The target is the mRNA interferase YafQ from Lactobacillales: MKIEQTPSFKRDFKKLKKKHYDMNELKKAVETLVVQDSQRLMTKYKDHALKGQWKGYRELHIEGDWLLIYKINHEAIILTLVRTGSHDELL

The starting binder is a nanobody, numbered sequentially along its chain: QLQLVESGGGLVQAGGSMRLSCAASGFIKNALVGWHRQAPGKQRELVAKISGGGTYYDDSVKGRFTISRDNTKNTVYLQMNSLKVEDTAVYYCAALLFEDDRIVLYWGQGTQVTVSS

Computed backbone of the complex, before any changes:
């Protein structure tokens, strides 16, 4: 599986790291996506498809109000990390 | 740039044991490191992974395979016991790292494991 990261995700990543977020929790969420552990995505991370302007994207809940918005192309086996941060900031 | 080199593969009889090594050219203490395998005509599948938060095993290898890490050598091991013909595959090491401004996934070249009956 190939990982891509949008410019906005890279900015979000730096912002959260500078704010001393526990980046191990982001790492754990990305690890779960890379291996496609569907049960853990559904139960722990409440992974679901987004709608409206975000149609075609998915989100998972890392912890509390912290989201990861992503897209996965199963045909090309590509995971694209799009945004990460608080619900109010991203949605 | 991180490089991963797998070693320790080869031919082994069913019921036997084998240990694979994944040597990293750099620091992997904070990485997710996984062993994947690909049998002929099949998709690559996760076998086991190790991170700071613990270990995971695919159900097909639970109780038979053990993943471990030696941070002083930047090396991750896969101990494979009670090997079956179905374990025959190319085994790949992968490391997921959080660099300063990005997430990077590195792959090794693979090592062949062949289990004969």
């Amino acid at each position: 599986m190939k990982i891509e990261q949008t410019p906005s995700f890279k900015r979000d990543f730096k912002k959260l790291k500078k704010k001393h977020y526990d980046m191990n929790e982001l790492k754990k969420a990305v690890e779960t996506l890379v291996v496609q552990d569907s049960q853990r995505l559904m139960t722990k991370y409440k992974d679901h498809a987004l709608k409206g302007q975000w149609k075609g994207y998915r989100e998972l809940h890392i912890e509390g109000d912290w989201l990861l918005i992503y897209k996965i192309n199963h045909e090309a086996i590509i995971l694209t990390l799009v945004r990460t941060g608080s619900h109010d900031e991203l949605l | 740039q991180l490089q991963l080199v797998e070693s320790g593969g080869g031919l082994v009889q069913a019921g036997g044991s084998m240990r694979l090594s994944c040597a990293a050219s750099g620091f992997i203490k904070n990485a997710l490191v996984g062993w994947h395998r690909q049998a002929p005509g099949k998709q690559r599948e996760l076998v086991a992974k190790i991170s700071g938060g613990g270990t995971y095993y695919d159900d097909s290898v639970k109780g038979r395979f053990t993943i471990s890490r030696d941070n002083t050598k930047n090396t991750v091991y896969l101990q494979m016991n009670s090997l079956k013909v179905e374990d025959t595959a190319v085994y790949y090491c992968a490391a997921l790292l959080f660099e300063d401004d990005r997430i990077v996934l590195y792959w090794g070249q693979g090592t062949q494991v062949t289990v004969s009956s």

The site comprises a helical surface of the target and the neighbouring strand bearing I3 and Q5. Hydrophobic F13, L26, V30 and V35 lie among charged residues such as K14, K17, K27 and E31. The starting binder meets them mainly through CDR3, supported by CDR1 and framework residue L46. No binding was measured; all structures and outcomes here are computed predictions.

## Variant 1: L32H, I103N

With L32H and I103N, the predicted association deteriorates. In the starting design, CDR1 residue L32 rests against target E31, while CDR3 residue I103 contacts target Q5, F9, F13 and V30 and forms a backbone hydrogen bond with Q5. The variant cannot be placed reliably. Asparagine probably suits this largely hydrophobic patch poorly, although either mutation could be responsible.

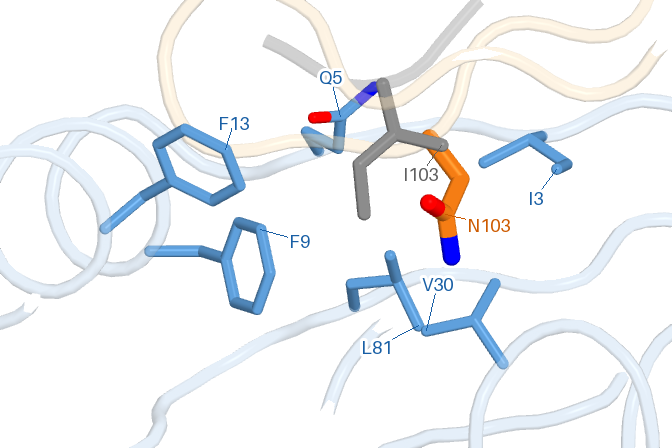
I103N overlaid on the earlier pose, with the old side chain gray, the new one orange and target residues, including Q5, F9, F13 and V30, blue. Throughout, dashed lines are the polar contacts of just the one model drawn; the description keeps to bonds found in a majority of the models.

## Variant 2: L32A, R102L

What L32A and R102L do is reduce predicted binding. Alanine removes most of the side chain that meets target E31, whereas CDR3 residue R102 only grazes target Q5 and F13 beforehand. No dependable pose emerges, so lost packing at position 32 is only a plausible cause.

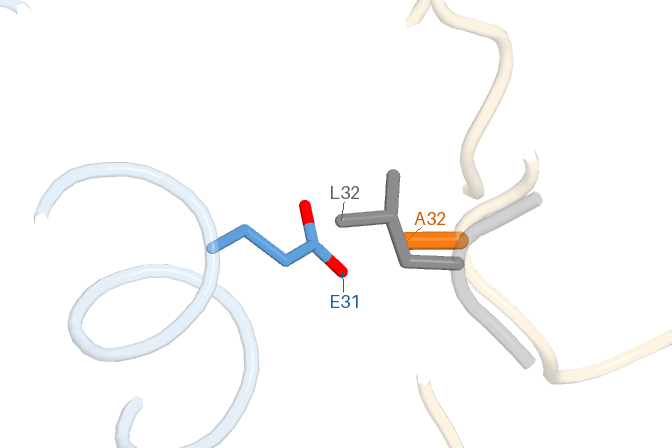
L32A beside target E31.

## Variant 3: N30Q, I103Y

The model indicates that N30Q and I103Y weaken the interface. CDR1 residue N30 originally makes a backbone hydrogen bond to target K27, but the new contacts are uncertain. Tyrosine may be too bulky for the space I103 fills near target F13 and V30.

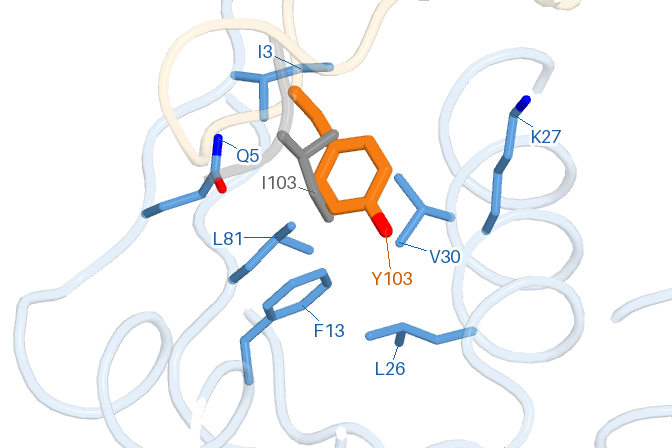
I103Y among target Q5, F13, L26, K27 and V30.

## Variant 4: F98L, R102G

Predicted affinity with F98L and R102G, both in CDR3, is improved. L98 keeps the contacts with target F13 and K27 and trades L26 for M23 and N24. G102, like the arginine, only skims the target. Binder D101 loses target K14, and I103 loses target F9 and F13. Leucine may fit the helix better, or glycine may relax the loop. The pair is carried forward as the running best.

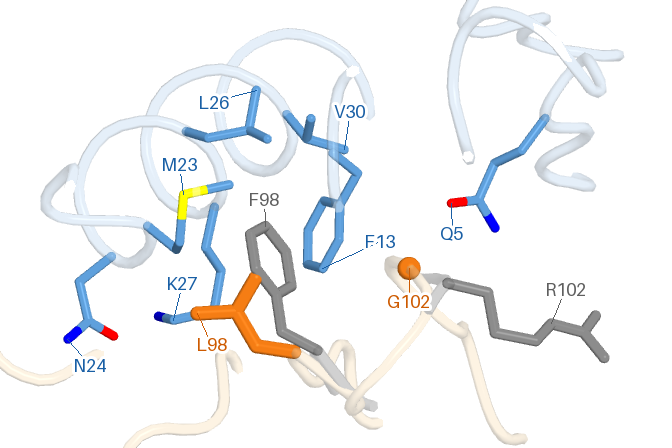
F98L and R102G with target Q5, F13, M23, N24, L26 and K27.

## Variant 5: N30D, L32I

With N30D and L32I, the modelled association improves greatly. D30 retains the backbone hydrogen bond to target K27, and I32 lies against K27 as well as E31. Binder L96 also reaches K27, while CDR2 residue K49 gains packing and a salt bridge with target E31. The branched isoleucine may seat the helix better, and aspartate may complement the nearby target lysines. Both mutations enter the running best.

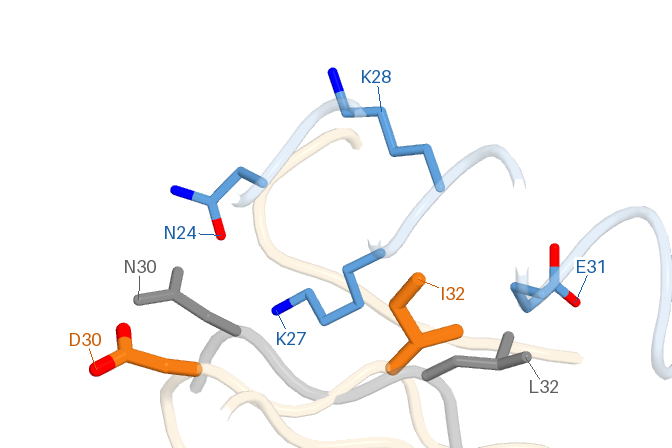
L32I and N30D with target N24, K27, K28 and E31.

## Variant 6: K29G, L96V, V104G

The effect of K29G in CDR1, with L96V and V104G in CDR3, is to boost predicted binding. Positions 29 and 104 have no persistent contact before or after, and V96 keeps target E31 but gives up K27 and V30. Binder I103 gains target I3 and K27, and a salt bridge from D101 to target K10 replaces that from D100 to target K17. The glycines may let the loops settle differently. This variant becomes the running best.

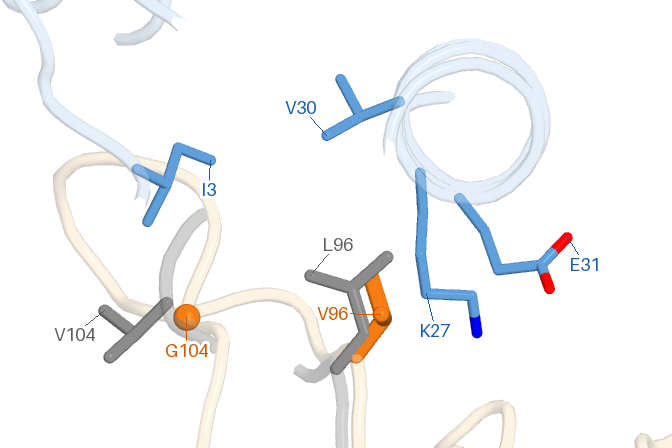
L96V and V104G with target I3, K27, V30 and E31.

## Variant 7: L97Q, D100V

According to the model, L97Q and D100V in CDR3 leave the interface about as strong. Position 97 still only brushes target K27. V100 gains a backbone hydrogen bond to target K17, while D101 loses its salt bridge to target K10, and these changes may offset each other. Neither mutation is kept.

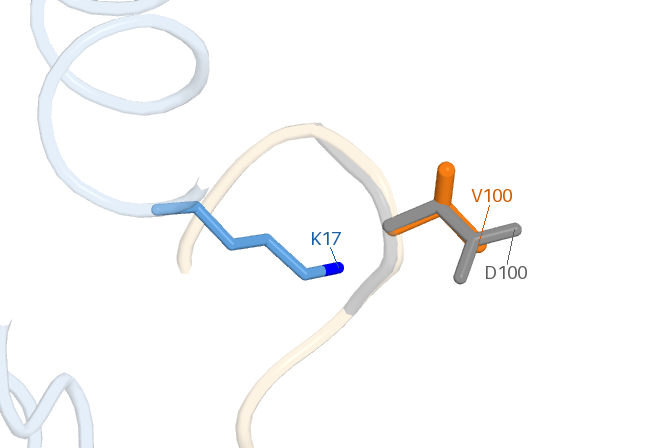
D100V beside target K17.

## Variant 8: L97K, G102A

Expected affinity with L97K and G102A is essentially unaltered. Both positions remain marginal to the interface. Binder D101 exchanges its salt bridge to target K10 for packing against K14, D100 gains a backbone hydrogen bond to target K17, and I103 regains target F13. The running best stands.

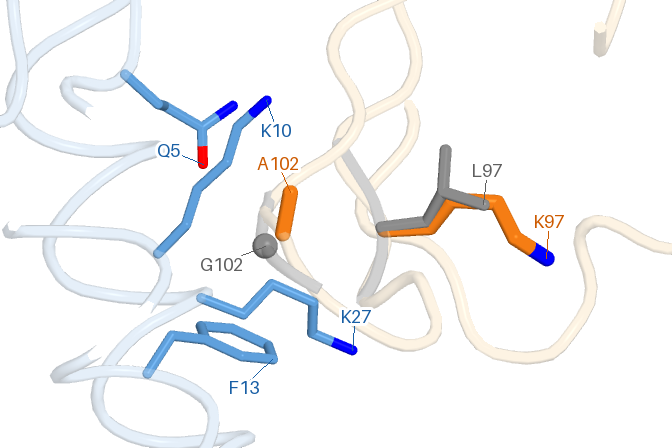
G102A and L97K with target Q5, K10, F13 and K27.

## Variant 9: V96R, D101W, L105Y

With V96R, D101W and L105Y, the predicted association deteriorates sharply. In the running best, these CDR3 positions meet target E31, K10 and the hydrophobic pair I3 and V34, respectively. Every replacement is larger, so crowding is plausible, but there is no reliable pose to confirm it.

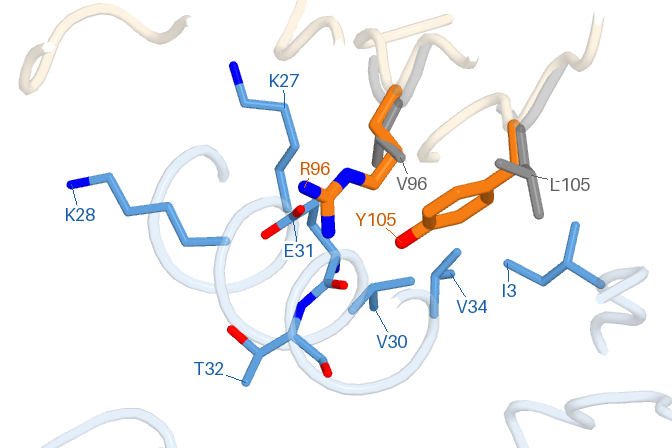
L105Y and V96R overlaid on the earlier pose, near target I3, K27, E31 and V34.

## Variant 10: K49Y, I103Q

What K49Y and I103Q do is greatly reduce predicted binding. Tyrosine cannot reproduce the salt bridge to target E31, and glutamine brings a polar amide to a position that contacts target I3, L26, K27 and V30. Either could explain the loss, and the variant's placement is unresolved.

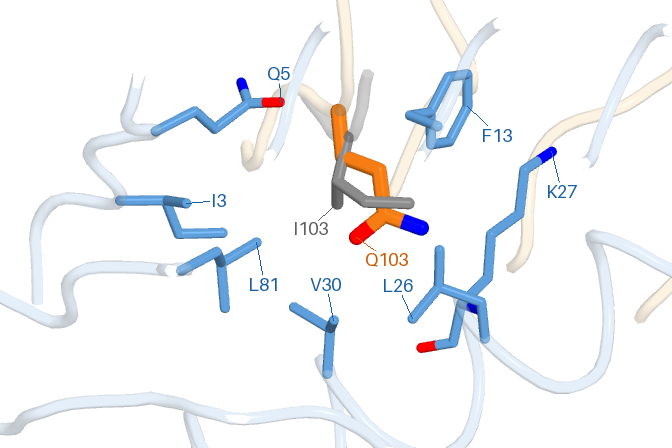
I103Q among target I3, Q5, L26, K27 and V30.

## Variant 11: G54T, L97P

The model finds that G54T and L97P leave interface strength much the same. CDR2 position 54 still has no stable contact, and proline skims target K27 as leucine does. Binder D101 gains packing with target K10 and L105 with target K2, while I103 loses target I3. Position 97 appears permissive, but neither mutation is retained.

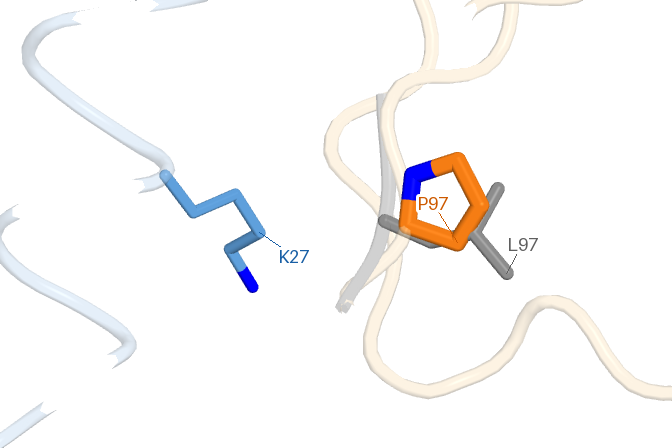
L97P beside target K27.

## Variant 12: S51D, G54S

Computed affinity with S51D and G54S, both in CDR2, is about unchanged. D51 comes into glancing contact with target K27 and K28, perhaps too loosely for the opposite charges to help, and S54 remains unengaged. The running best is unchanged.

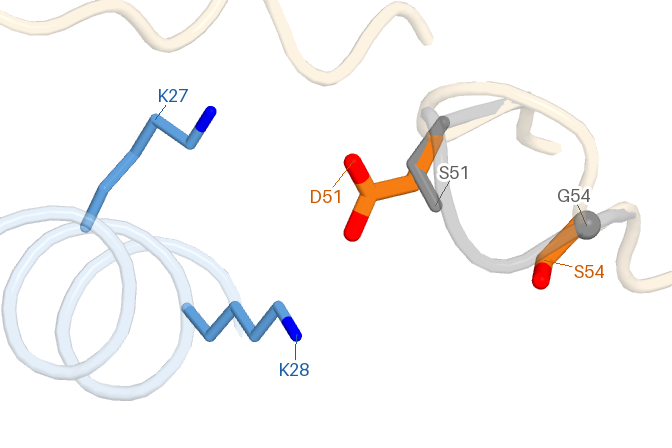
S51D and G54S with target K27 and K28.

## Variant 13: S51D, I103V

With S51D and I103V, the modelled association seems to hold. D51 again grazes target K27 and K28. V103 loses target I3 and K27 but preserves packing with L26 and V30 and the backbone hydrogen bond to Q5. A smaller branched hydrophobic residue apparently suffices here, though the variant is not adopted.

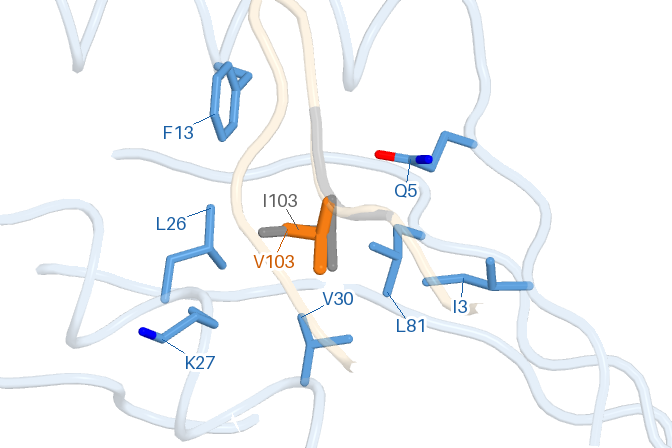
I103V among target I3, Q5, L26, K27 and V30.

## Variant 14: I32L, E99T, L105S

The effect of I32L, E99T and L105S is a large drop in predicted binding. I32 spans target K27, K28 and E31, whereas L32 meets only E31, adding a backbone hydrogen bond. Binder D30 loses its bond to target K27, and K49 its hold on E31. S105 hydrogen-bonds to the backbone of target M1 and I3 but leaves V34, which binder V96 picks up. Position 99 stays peripheral. The new polar contacts seem not to compensate for a looser grip on the helix.

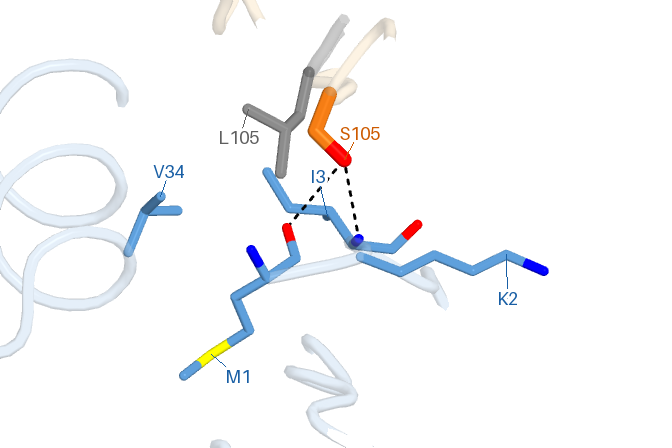
L105S with target M1, K2, I3 and V34.

## Variant 15: Y56E, V96L, G104A

In the model, Y56E, V96L and G104A leave the interface comparably strong. CDR2 position 56, previously unengaged, forms a salt bridge with target R40, although binder K49 also lies near that like charge. L96 recovers target K27 and V30 as I103 loses target I3 and K27. Binder D100 pairs with target K17, and D101 releases K10. Gains and losses appear to balance, and the running best stays.

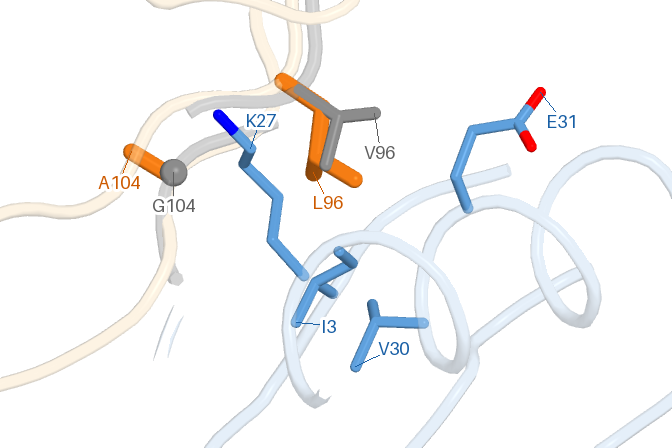
V96L and G104A with target I3, K27, V30 and E31.

## Variant 16: G54S, Y56E, V96L

Predicted affinity with G54S, Y56E and V96L is effectively unaltered. S54 makes no lasting contact, and E56 again pairs with target R40, possibly offset by repulsion between R40 and binder K49. L96 adds target K27 and V30, while I103 loses target I3. Leucine and valine both seem acceptable at position 96. Nothing is carried forward.

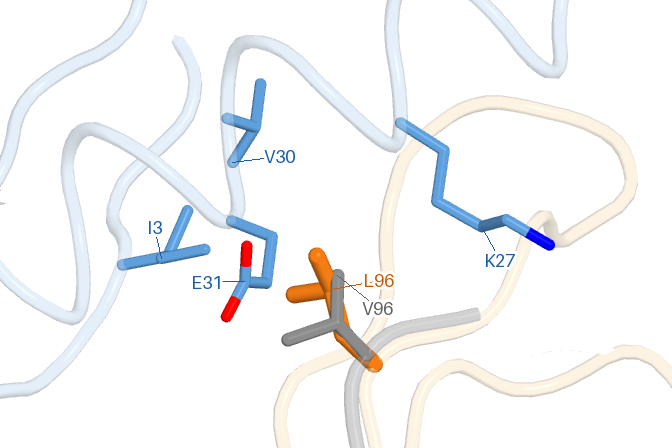
V96L with target I3, K27, V30 and E31.

## Variant 17: V96K, I103H

With V96K and I103H, the computed association deteriorates severely. V96 lies against target E31, so lysine might offer a salt bridge, yet no trustworthy pose results. Both positions probably need compact nonpolar side chains, although their effects are not separated here.

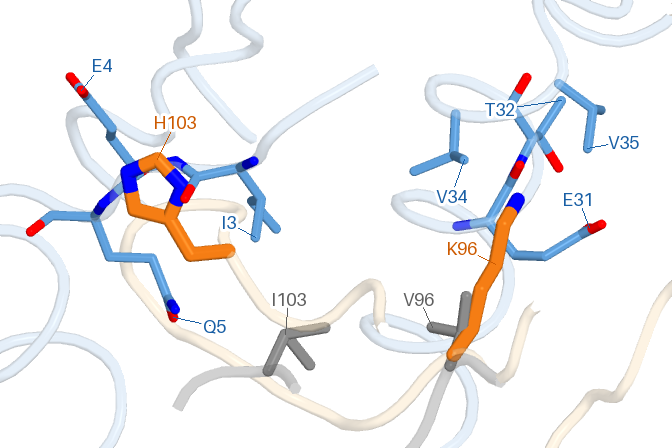
I103H and V96K overlaid on the earlier pose, near target I3, Q5, E31 and V34.

## Variant 18: I32R, E99R, D101F

What I32R, E99R and D101F do is sharply reduce predicted binding. R32 forms a salt bridge with target E31 but abandons K27 and K28, while binder K49 loses E31 and D30 loses its bond to K27. F101 cannot pair with target K10, although D100 regains target K17, and R99 remains peripheral. Arginine at position 32 may displace a better arrangement around E31.

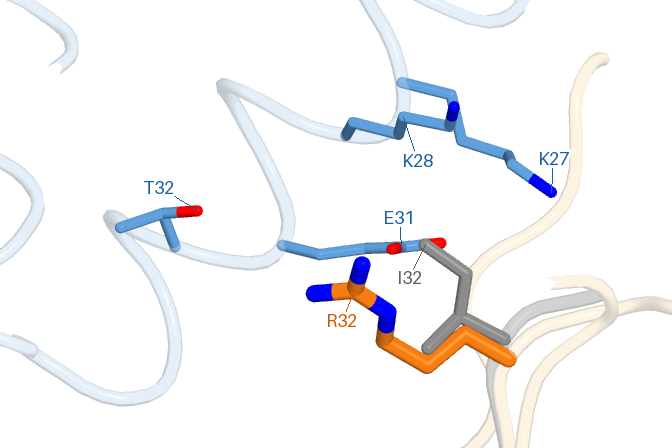
I32R with target K27, K28, E31 and T32.

## The resulting design

The overall best is variant 6, which carries K29G, N30D, L32I, L96V, F98L, R102G and V104G. Its interface is modelled with confidence, and it is predicted to bind far better than the starting design.

Its sequence is: QLQLVESGGGLVQAGGSMRLSCAASGFIGDAIVGWHRQAPGKQRELVAKISGGGTYYDDSVKGRFTISRDNTKNTVYLQMNSLKVEDTAVYYCAAVLLEDDGIGLYWGQGTQVTVSS

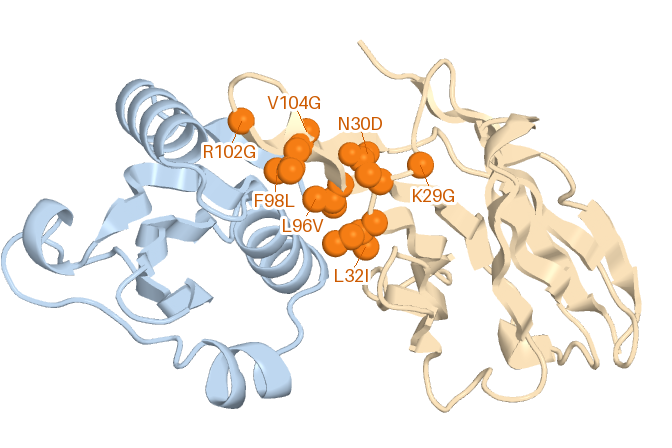
The final complex, with the target pale blue, the binder pale orange and side chains that differ from the start as orange spheres.

The predictions favor aliphatic side chains against the target's helices and adjoining strand. Binder I32 covers target K27, K28 and E31, L98 lies between target F13 and the M23 to K27 stretch, and L105 meets target I3 and V34. Position 96 accepts valine or leucine. Position 103 accepts isoleucine or valine, against target L26 and V30 with a backbone hydrogen bond to Q5. Around this core, the favored designs keep the K49 salt bridge to target E31 and the D30 backbone bond to target K27. In the final framework, L46 contacts target V35 and W107 bonds to the backbone of target M1.

Binder positions 54 and 97 tolerate varied residues, and the salt bridge to target K10 appears dispensable. Because mutations come in groups, individual liabilities are inferred, but the predictions disfavor polar or aromatic residues at 103, long basic residues at 32 or 96, and serine or tyrosine at 105. Even beside the acidic target E31, they favor compact hydrophobic packing, with the charge pairing left to binder K49.